Side-chain changes in a nanobody against a bacterial cyclophilin-like domain-containing protein

Target sequence: MKLTIGETVLTAALADNSSAKALEAKLKDGPITIQMEDYARMEKVGNLPFRLPTNDQSITTQAGDLILYLGRSFVIYYAPNSWRFTKLGHIEGVTAQELKKILGRGDVTVTLSQD

Starting nanobody: QVKLQESGGGLVQPGGSLRLSCASSVPISSIDKMGWYRQAPGKQRELVAGIDSGGITMYADSVKGRFTISRDDAKNTVFLQMNSLTTEDTAVYYCNADFIEYDSLKRYWGQGTQVTVSS

Co-folded model of the target and the binder:
Amino acid sequence: MKLTIGETVLTAALADNSSAKALEAKLKDGPITIQMEDYARMEKVGNLPFRLPTNDQSITTQAGDLILYLGRSFVIYYAPNSWRFTKLGHIEGVTAQELKKILGRGDVTVTLSQD
Amino acid sequence: QVKLQESGGGLVQPGGSLRLSCASSVPISSIDKMGWYRQAPGKQRELVAGIDSGGITMYADSVKGRFTISRDDAKNTVFLQMNSLTTEDTAVYYCNADFIEYDSLKRYWGQGTQVTVSS
Repeated sequence: MKLTIGETVLTAALADNSSAKALEAKLKDGPITIQMEDYARMEKVGNLPFRLPTNDQSITTQAGDLILYLGRSFVIYYAPNSWRFTKLGHIEGVTAQELKKILGRGDVTVTLSQD
Repeated sequence: QVKLQESGGGLVQPGGSLRLSCASSVPISSIDKMGWYRQAPGKQRELVAGIDSGGITMYADSVKGRFTISRDDAKNTVFLQMNSLTTEDTAVYYCNADFIEYDSLKRYWGQGTQVTVSS
């Protein structure tokens, strides 16, 4: 899966679960653009245009983790947080510092697309 | 509109205890997650403890064994019992409520209550 943030394109490995497979299936219908807000200086949060099945587990996030929260919210973590989350995937090939710079301060627009 | 009102903060000596309360303007049984976050000056807001509608709890490692989150659905209130406090626990503590409303994540915050641990 690709994430486009401004001029930057990142690649994420999708998790092996029904939630990530459902997201992948939705991406076959075209790219999904999400307006995301910064939350508590640890994550960017936006709403999917649909619900996905959940596979919640106790997770402490790492920078680059892609999370489904409450079956509807798409979350990009750039700092640790612990809660019951569904993991959708992980952004490859970036450090935490690089990811934080790419996401920027405040709001960000992210487009999800097929590889 | 969900309104959250924190109380119970204050000044306490190291090793002491405080109990925070968060009263909700709506039934907490209808809220997917409630939690306590804290933010020290110049630091990121961090999760301290959370409790879901089913009573499942989680804690930050730094407070595990010292803090206890609980809920009283009849009073629409969530509590944070804080024991064995240290100066590292000094922060503004915020109550949070998260749930899906009209197909969107809604997140609500209280105004915060100051906890100061100093000798």

The site spans target strands bearing E37, Y39, E43, V45, N47, Y69, R72, S73 and S82 to R84, plus loop residues including L70, P80 and N81. The starting binder meets it mainly through CDR3, its third binding loop, with help from CDR1, CDR2 and the framework. Numbering runs sequentially along each chain rather than by an antibody scheme.

All structures and binding effects here come from computation, not experiment. Each trial mutates the parent sequence, the best binder so far, and is compared with it.

Q: Could M58L weaken the interaction with the target?

A: Unlikely; it is predicted to strengthen it, and joins the parent sequence. Leucine in CDR2 rests against target S82 and W83 as methionine does, while binder Y37 gains a hydrogen bond to target N81. The less flexible leucine may seat this region better.

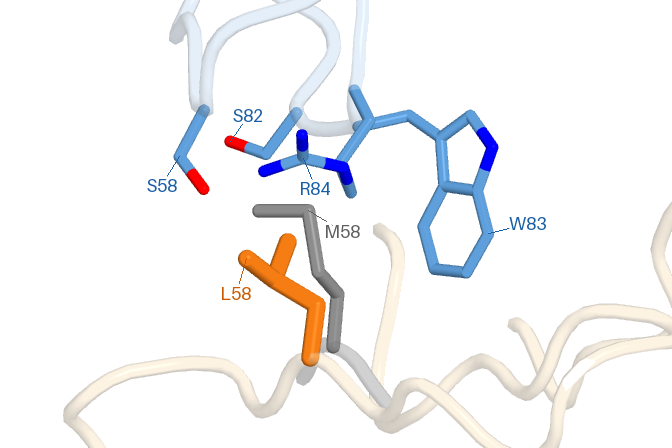
M58L by target S82 and W83, with the old side chain gray, the new orange and target residues blue. These views use one predicted model apiece and draw its polar contacts as dashes; a bond that most other predictions lack is treated as absent in the text.

Q: Is D98T a gain, a loss or neutral for binding?

A: A large predicted loss. In CDR3, D98 lies against target Y69 and hydrogen-bonds to it; with threonine, the binder cannot be placed reliably. Threonine may lack the reach and charge to partner that tyrosine.

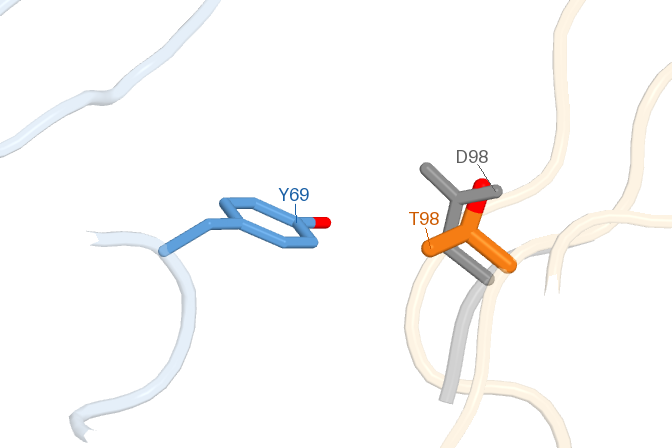
D98T beside target Y69.

Q: Should I worry that D32E+S53R might wreck binding?

A: No, predicted binding improves greatly, and both mutations are kept. CDR1 position 32 still touches target L70, and CDR2 position 53 still has no stable partner. Elsewhere, binder K106 gains a salt bridge to target E37, binder Y37 and Q44 settle against target N81 and P80, and binder L58 leaves target S82. The interface may shift, but neither mutation can be credited alone.

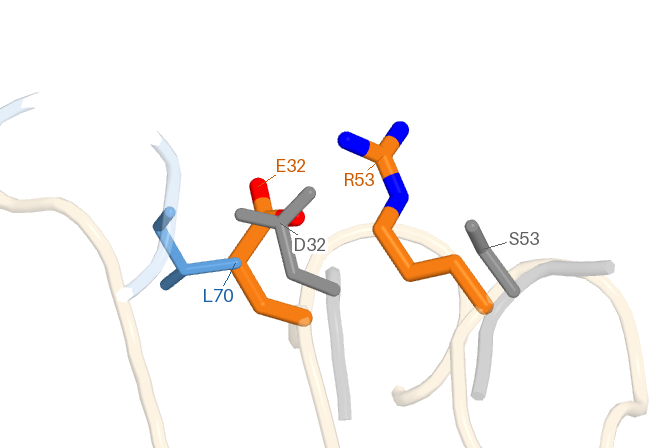
D32E+S53R with target L70.

Q: With D52N+D98N, would the binder hold the target more firmly?

A: No, far less firmly in the prediction, which yields no dependable complex. Binder D52 only grazes target W83, whereas D98 hydrogen-bonds to target Y69. Together with D98T, this suggests that the carboxylate at 98 matters, though D52N may contribute.

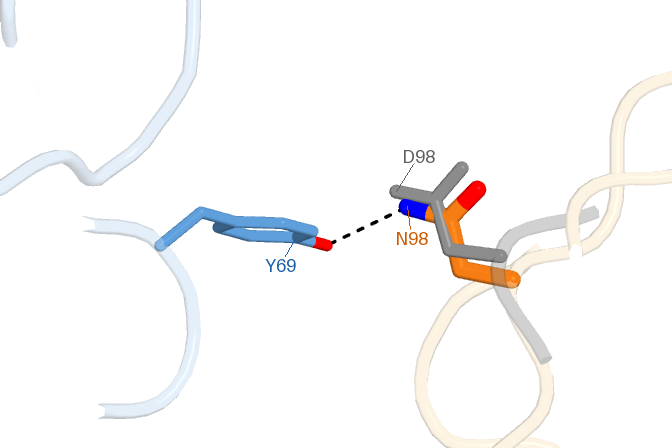
D98N beside target Y69.

Q: Could E101L weaken the interaction?

A: Yes, it is predicted to. Neither side chain at this CDR3 position touches the target consistently, so the contacts leave the loss unexplained.

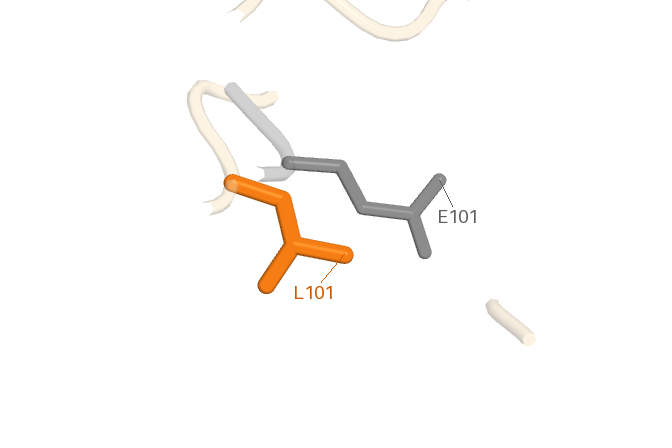
E101L, with no target residue near enough to draw.

Q: Does K106M count as a gain, a loss or neutral?

A: A predicted loss. Methionine is similar in length to lysine but uncharged, and the salt bridge from CDR3 to target E37 disappears, a likely cause. Binder contacts with target N47, P80 and N81 are also lost.

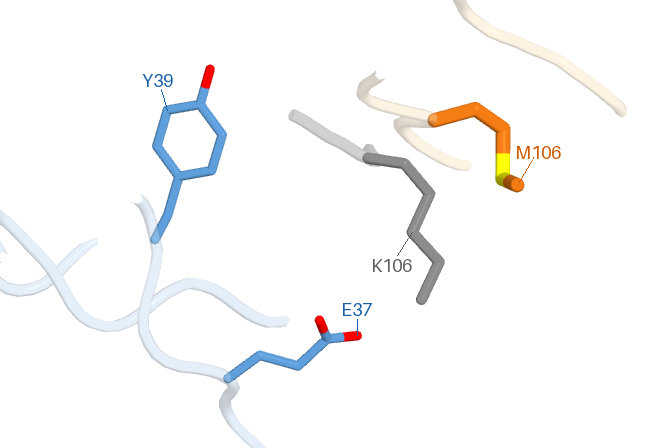
K106M with target E37 and Y39.

Q: I'm worried D103N+K106R might wreck binding. Should I be?

A: Yes, binding is predicted to worsen. Binder R106 preserves the bridge to target E37, but N103 in CDR3 gives up aspartate's bridges to target R51 and R72. Contacts with target P80 and Y77 also go. Either the missing charge or arginine's bulk could be responsible.

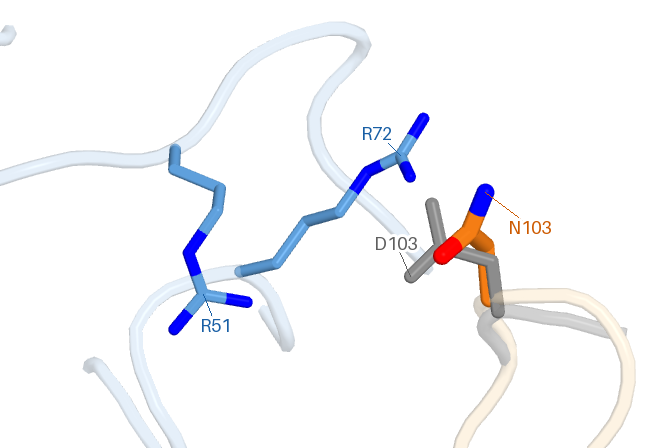
D103N with target R51 and R72.

Q: Would K106Y+R107Y give the binder a firmer hold?

A: No, the modelled hold is much weaker. Salt bridges to target E37 and E43 both vanish. Binder Y106 finds no lasting partner, while Y107 touches target Y39 and V45 and hydrogen-bonds to E43, apparently too little compensation.

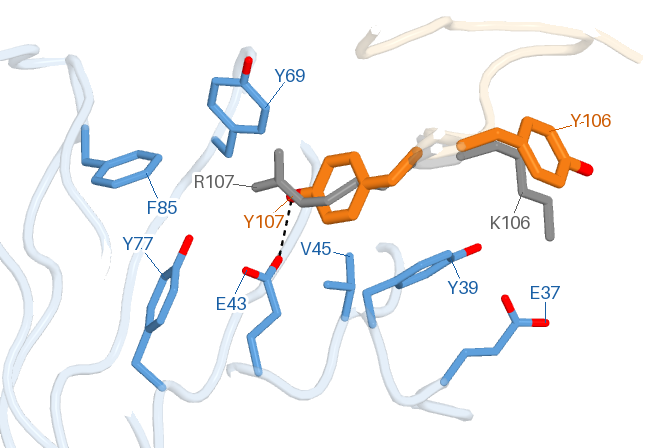
K106Y+R107Y with target E37, Y39, E43 and V45.

Q: Could D52S+T57I weaken the interaction?

A: Unlikely; it is expected to strengthen it, and both mutations enter the parent sequence. In CDR2, position 52 still only brushes target W83, and 57 makes no regular contact before or after. The contacts neither explain the gain nor show which mutation supplies it.

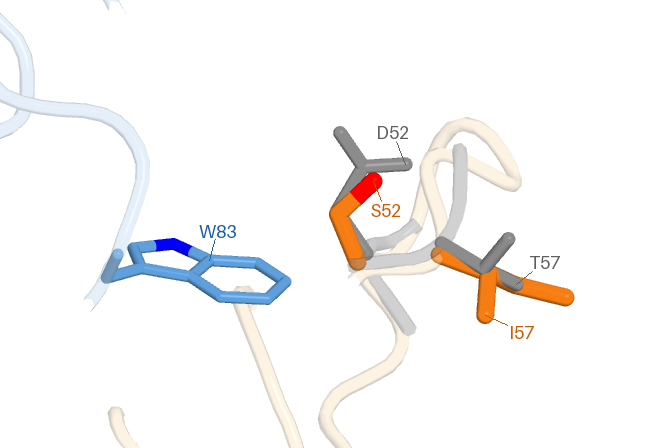
D52S+T57I with target W83.

Q: How would you label K106Y alone: gain, loss or neutral?

A: A computed loss. Tyrosine trades the salt bridge with target E37 for a glancing touch on target Y39. As with methionine, removing the positive charge seems costly.

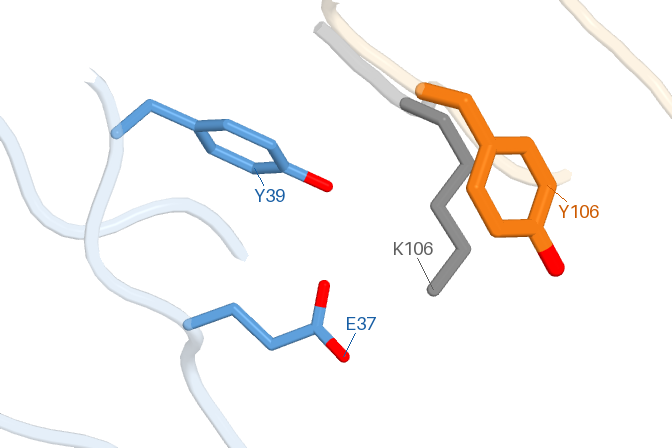
K106Y with target E37 and Y39.

Q: Is there reason to fear that I100M+L105Q spoils binding?

A: Yes, predicted binding falls sharply. Binder M100 meets target L70 more fully than isoleucine does, but Q105 loses leucine's contact with target V45 while hydrogen-bonding to target S73. Binder R107 also sheds contacts. A polar amide may suit the surface of target V45 and Y69 poorly, although neither mutation is isolated.

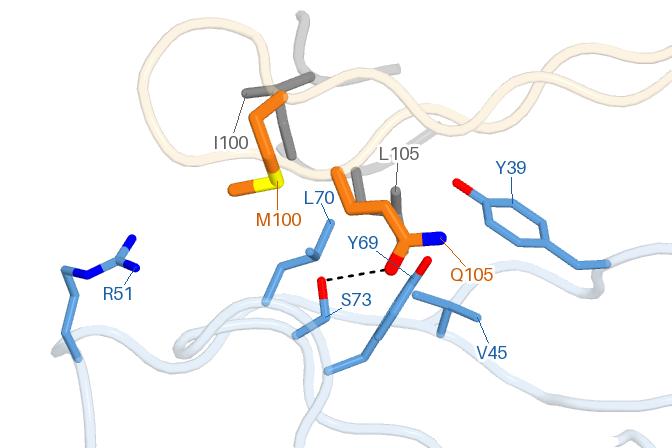
I100M+L105Q with target V45, Y69, L70 and S73.

Q: Carrying K33Y+L105R, would the binder grip more firmly?

A: No, much less firmly by prediction, with no trustworthy placement. In the parent sequence, K33 lies against target W83, and L105 against target V45, Y69 and S73. Burying a charge in leucine's place is plausibly costly, but K33Y may also hurt.

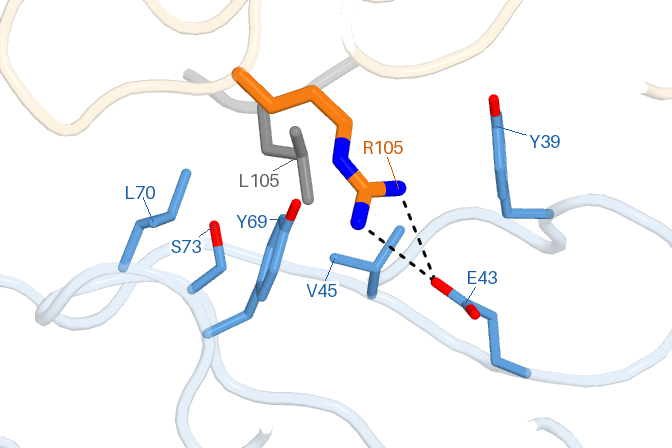
L105R with target V45, Y69 and S73.

Q: Could K33F+S104N weaken the interaction?

A: Yes, the computed weakening is large. Binder F33 still touches target W83, and N104 keeps serine's hydrogen bond to target N47 while adding one to target R72. However, binder D103 loses its backbone hydrogen bond with target N47, gaining one with R72, and binder L47 and L105 part from target S82 and V45. The larger side chains may displace their neighbours.

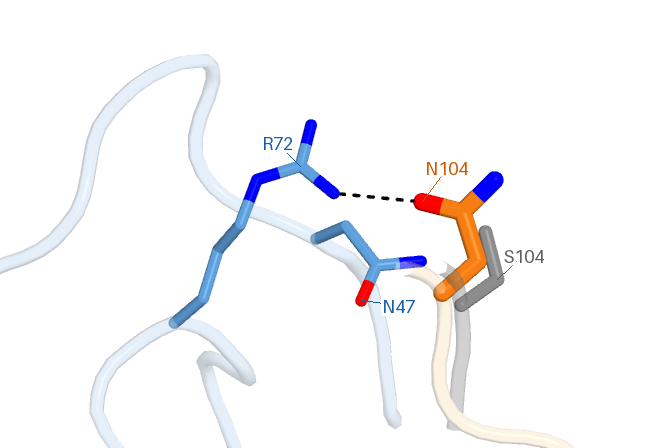
S104N with target N47 and R72.

Q: Is R107I a gain, a loss or neutral?

A: A predicted gain, and it is carried forward. Arginine touches target Y39 and Y69, forms a salt bridge with E43 and hydrogen-bonds to Y77. Isoleucine keeps only the Y39 contact, while binder S52 settles against target W83. Perhaps arginine's polar bonds do not repay the cost of shedding its water, and a compact hydrophobe fits more easily.

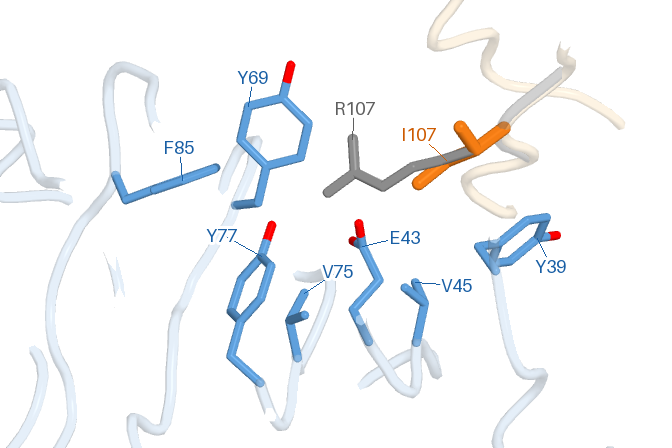
R107I with target Y39, E43, Y69 and Y77.

Q: Should I worry that I107Y might wreck binding?

A: Yes, binding is predicted to worsen greatly. Tyrosine reaches target E43 and V45 as well as Y39, but binder S52, S104 and L105 lose their respective contacts with target W83, N47 and V45. The rigid ring may crowd the interface.

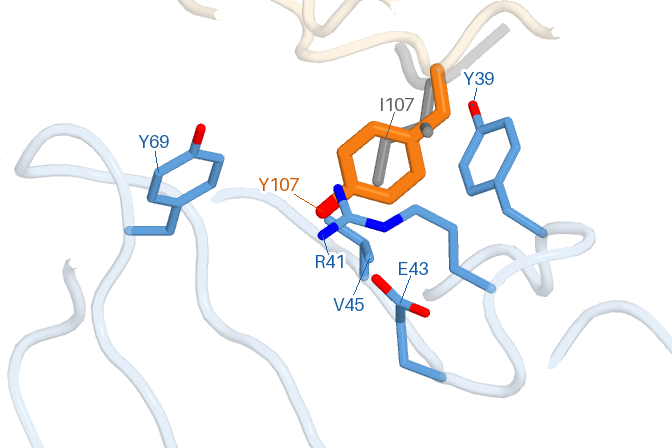
I107Y with target Y39, E43 and V45.

Q: Would D103G+I107R make the binder hold on more firmly?

A: No, the expected hold is far weaker. Arginine restores the bridge to target E43 but undoes the gain from isoleucine. Glycine loses all of aspartate's contacts with target R72 and may loosen CDR3, perhaps deepening the loss.

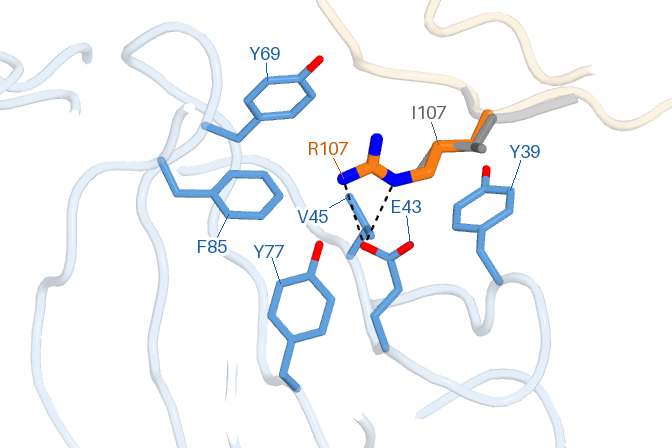
I107R with target Y39, E43 and Y69.

Q: Could L105Q+I107Y weaken the interaction?

A: Yes, severely according to the prediction, and the bound arrangement is uncertain. The pair replaces aliphatic side chains that cover target V45, Y69, S73 and Y39. Tyrosine at 107 is already unfavorable alone, so glutamine's share is unclear.

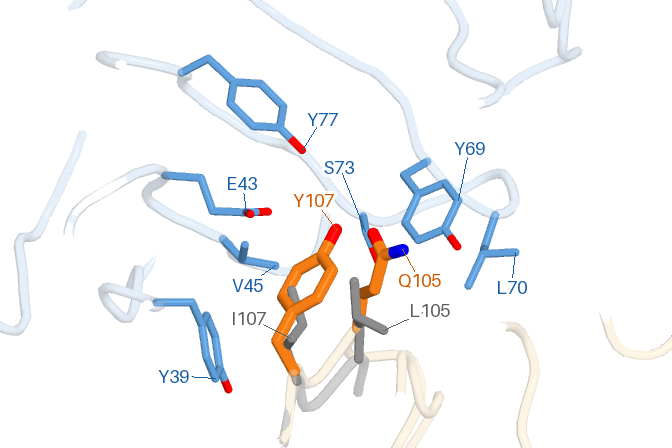
L105Q+I107Y laid onto the parent's pose, with target Y39, V45, Y69 and S73.

Q: Which label fits G50T+L58F: gain, loss or neutral?

A: A large predicted loss, without a convincing model of the complex. Binder G50 skims target W83 and L58 leans on it. Enlarging both CDR2 residues may leave too little room for the tryptophan.

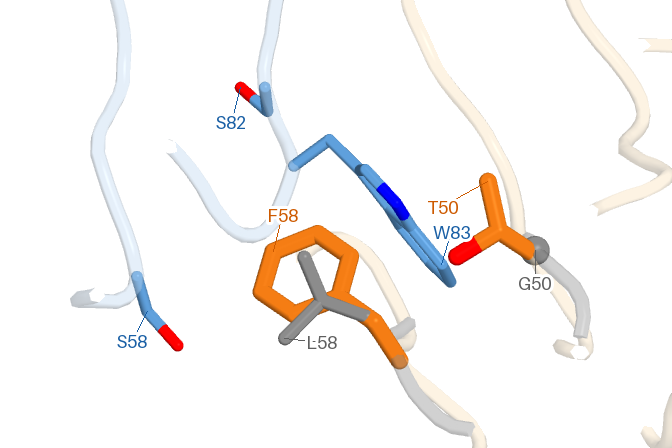
G50T+L58F laid onto the parent's pose, with target S58, S82 and W83.

Q: I'm worried L58I+D103T might ruin binding. Should I be?

A: No, predicted binding is about the same, and the parent sequence stays unchanged. Binder I58 keeps target W83 and adds R84. Binder T103 loses the salt bridge but still touches target R72 and hydrogen-bonds to target N47, while binder S104 loses its bond to N47. The charge at 103 may be dispensable, or the mutations may offset each other.

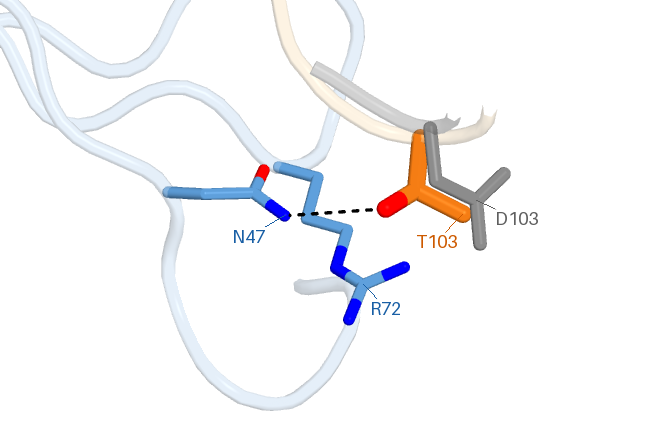
D103T with target N47 and R72.

The best design carries D32E+D52S+S53R+T57I+M58L+R107I. It is predicted to bind far better than the start, and its interface is modelled with confidence.

Final sequence: QVKLQESGGGLVQPGGSLRLSCASSVPISSIEKMGWYRQAPGKQRELVAGISRGGIILYADSVKGRFTISRDDAKNTVFLQMNSLTTEDTAVYYCNADFIEYDSLKIYWGQGTQVTVSS

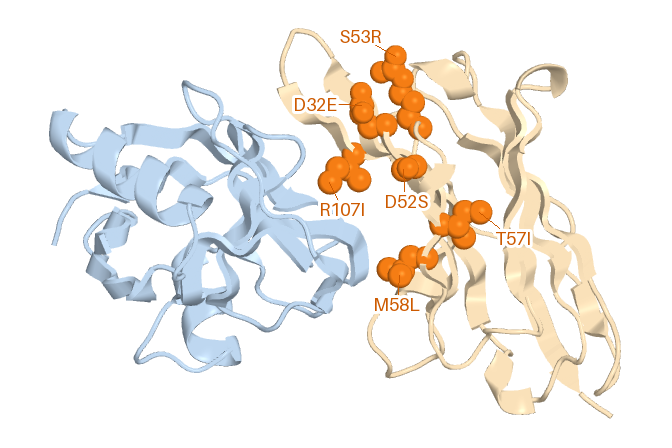
The final complex, target pale blue and binder pale orange, with side chains changed from the start as orange spheres.

The predictions favor an interface built around CDR3: aspartate at 98 for target Y69, leucine at 105 for target V45, Y69 and S73, lysine at 106 for target E37, and compact, hydrophobic isoleucine at 107 for target Y39. Small polar residues at binder 103 and 104 suit target N47 and R72. Around target W83, the favored binder has K33, a tiny G50 and a branched aliphatic residue at 58. D32E+S53R and D52S+T57I help as pairs, for reasons the contacts do not settle.

The predictions argue against replacing binder D98, neutralizing K106, or placing leucine at 101 or tyrosine at 107. Paired mutations also caution, less conclusively, against polar residues at 105, aromatics at 33, and added bulk at 50 and 58. On this target, extra contacts from one side chain seem to count for little when they cost its neighbours theirs.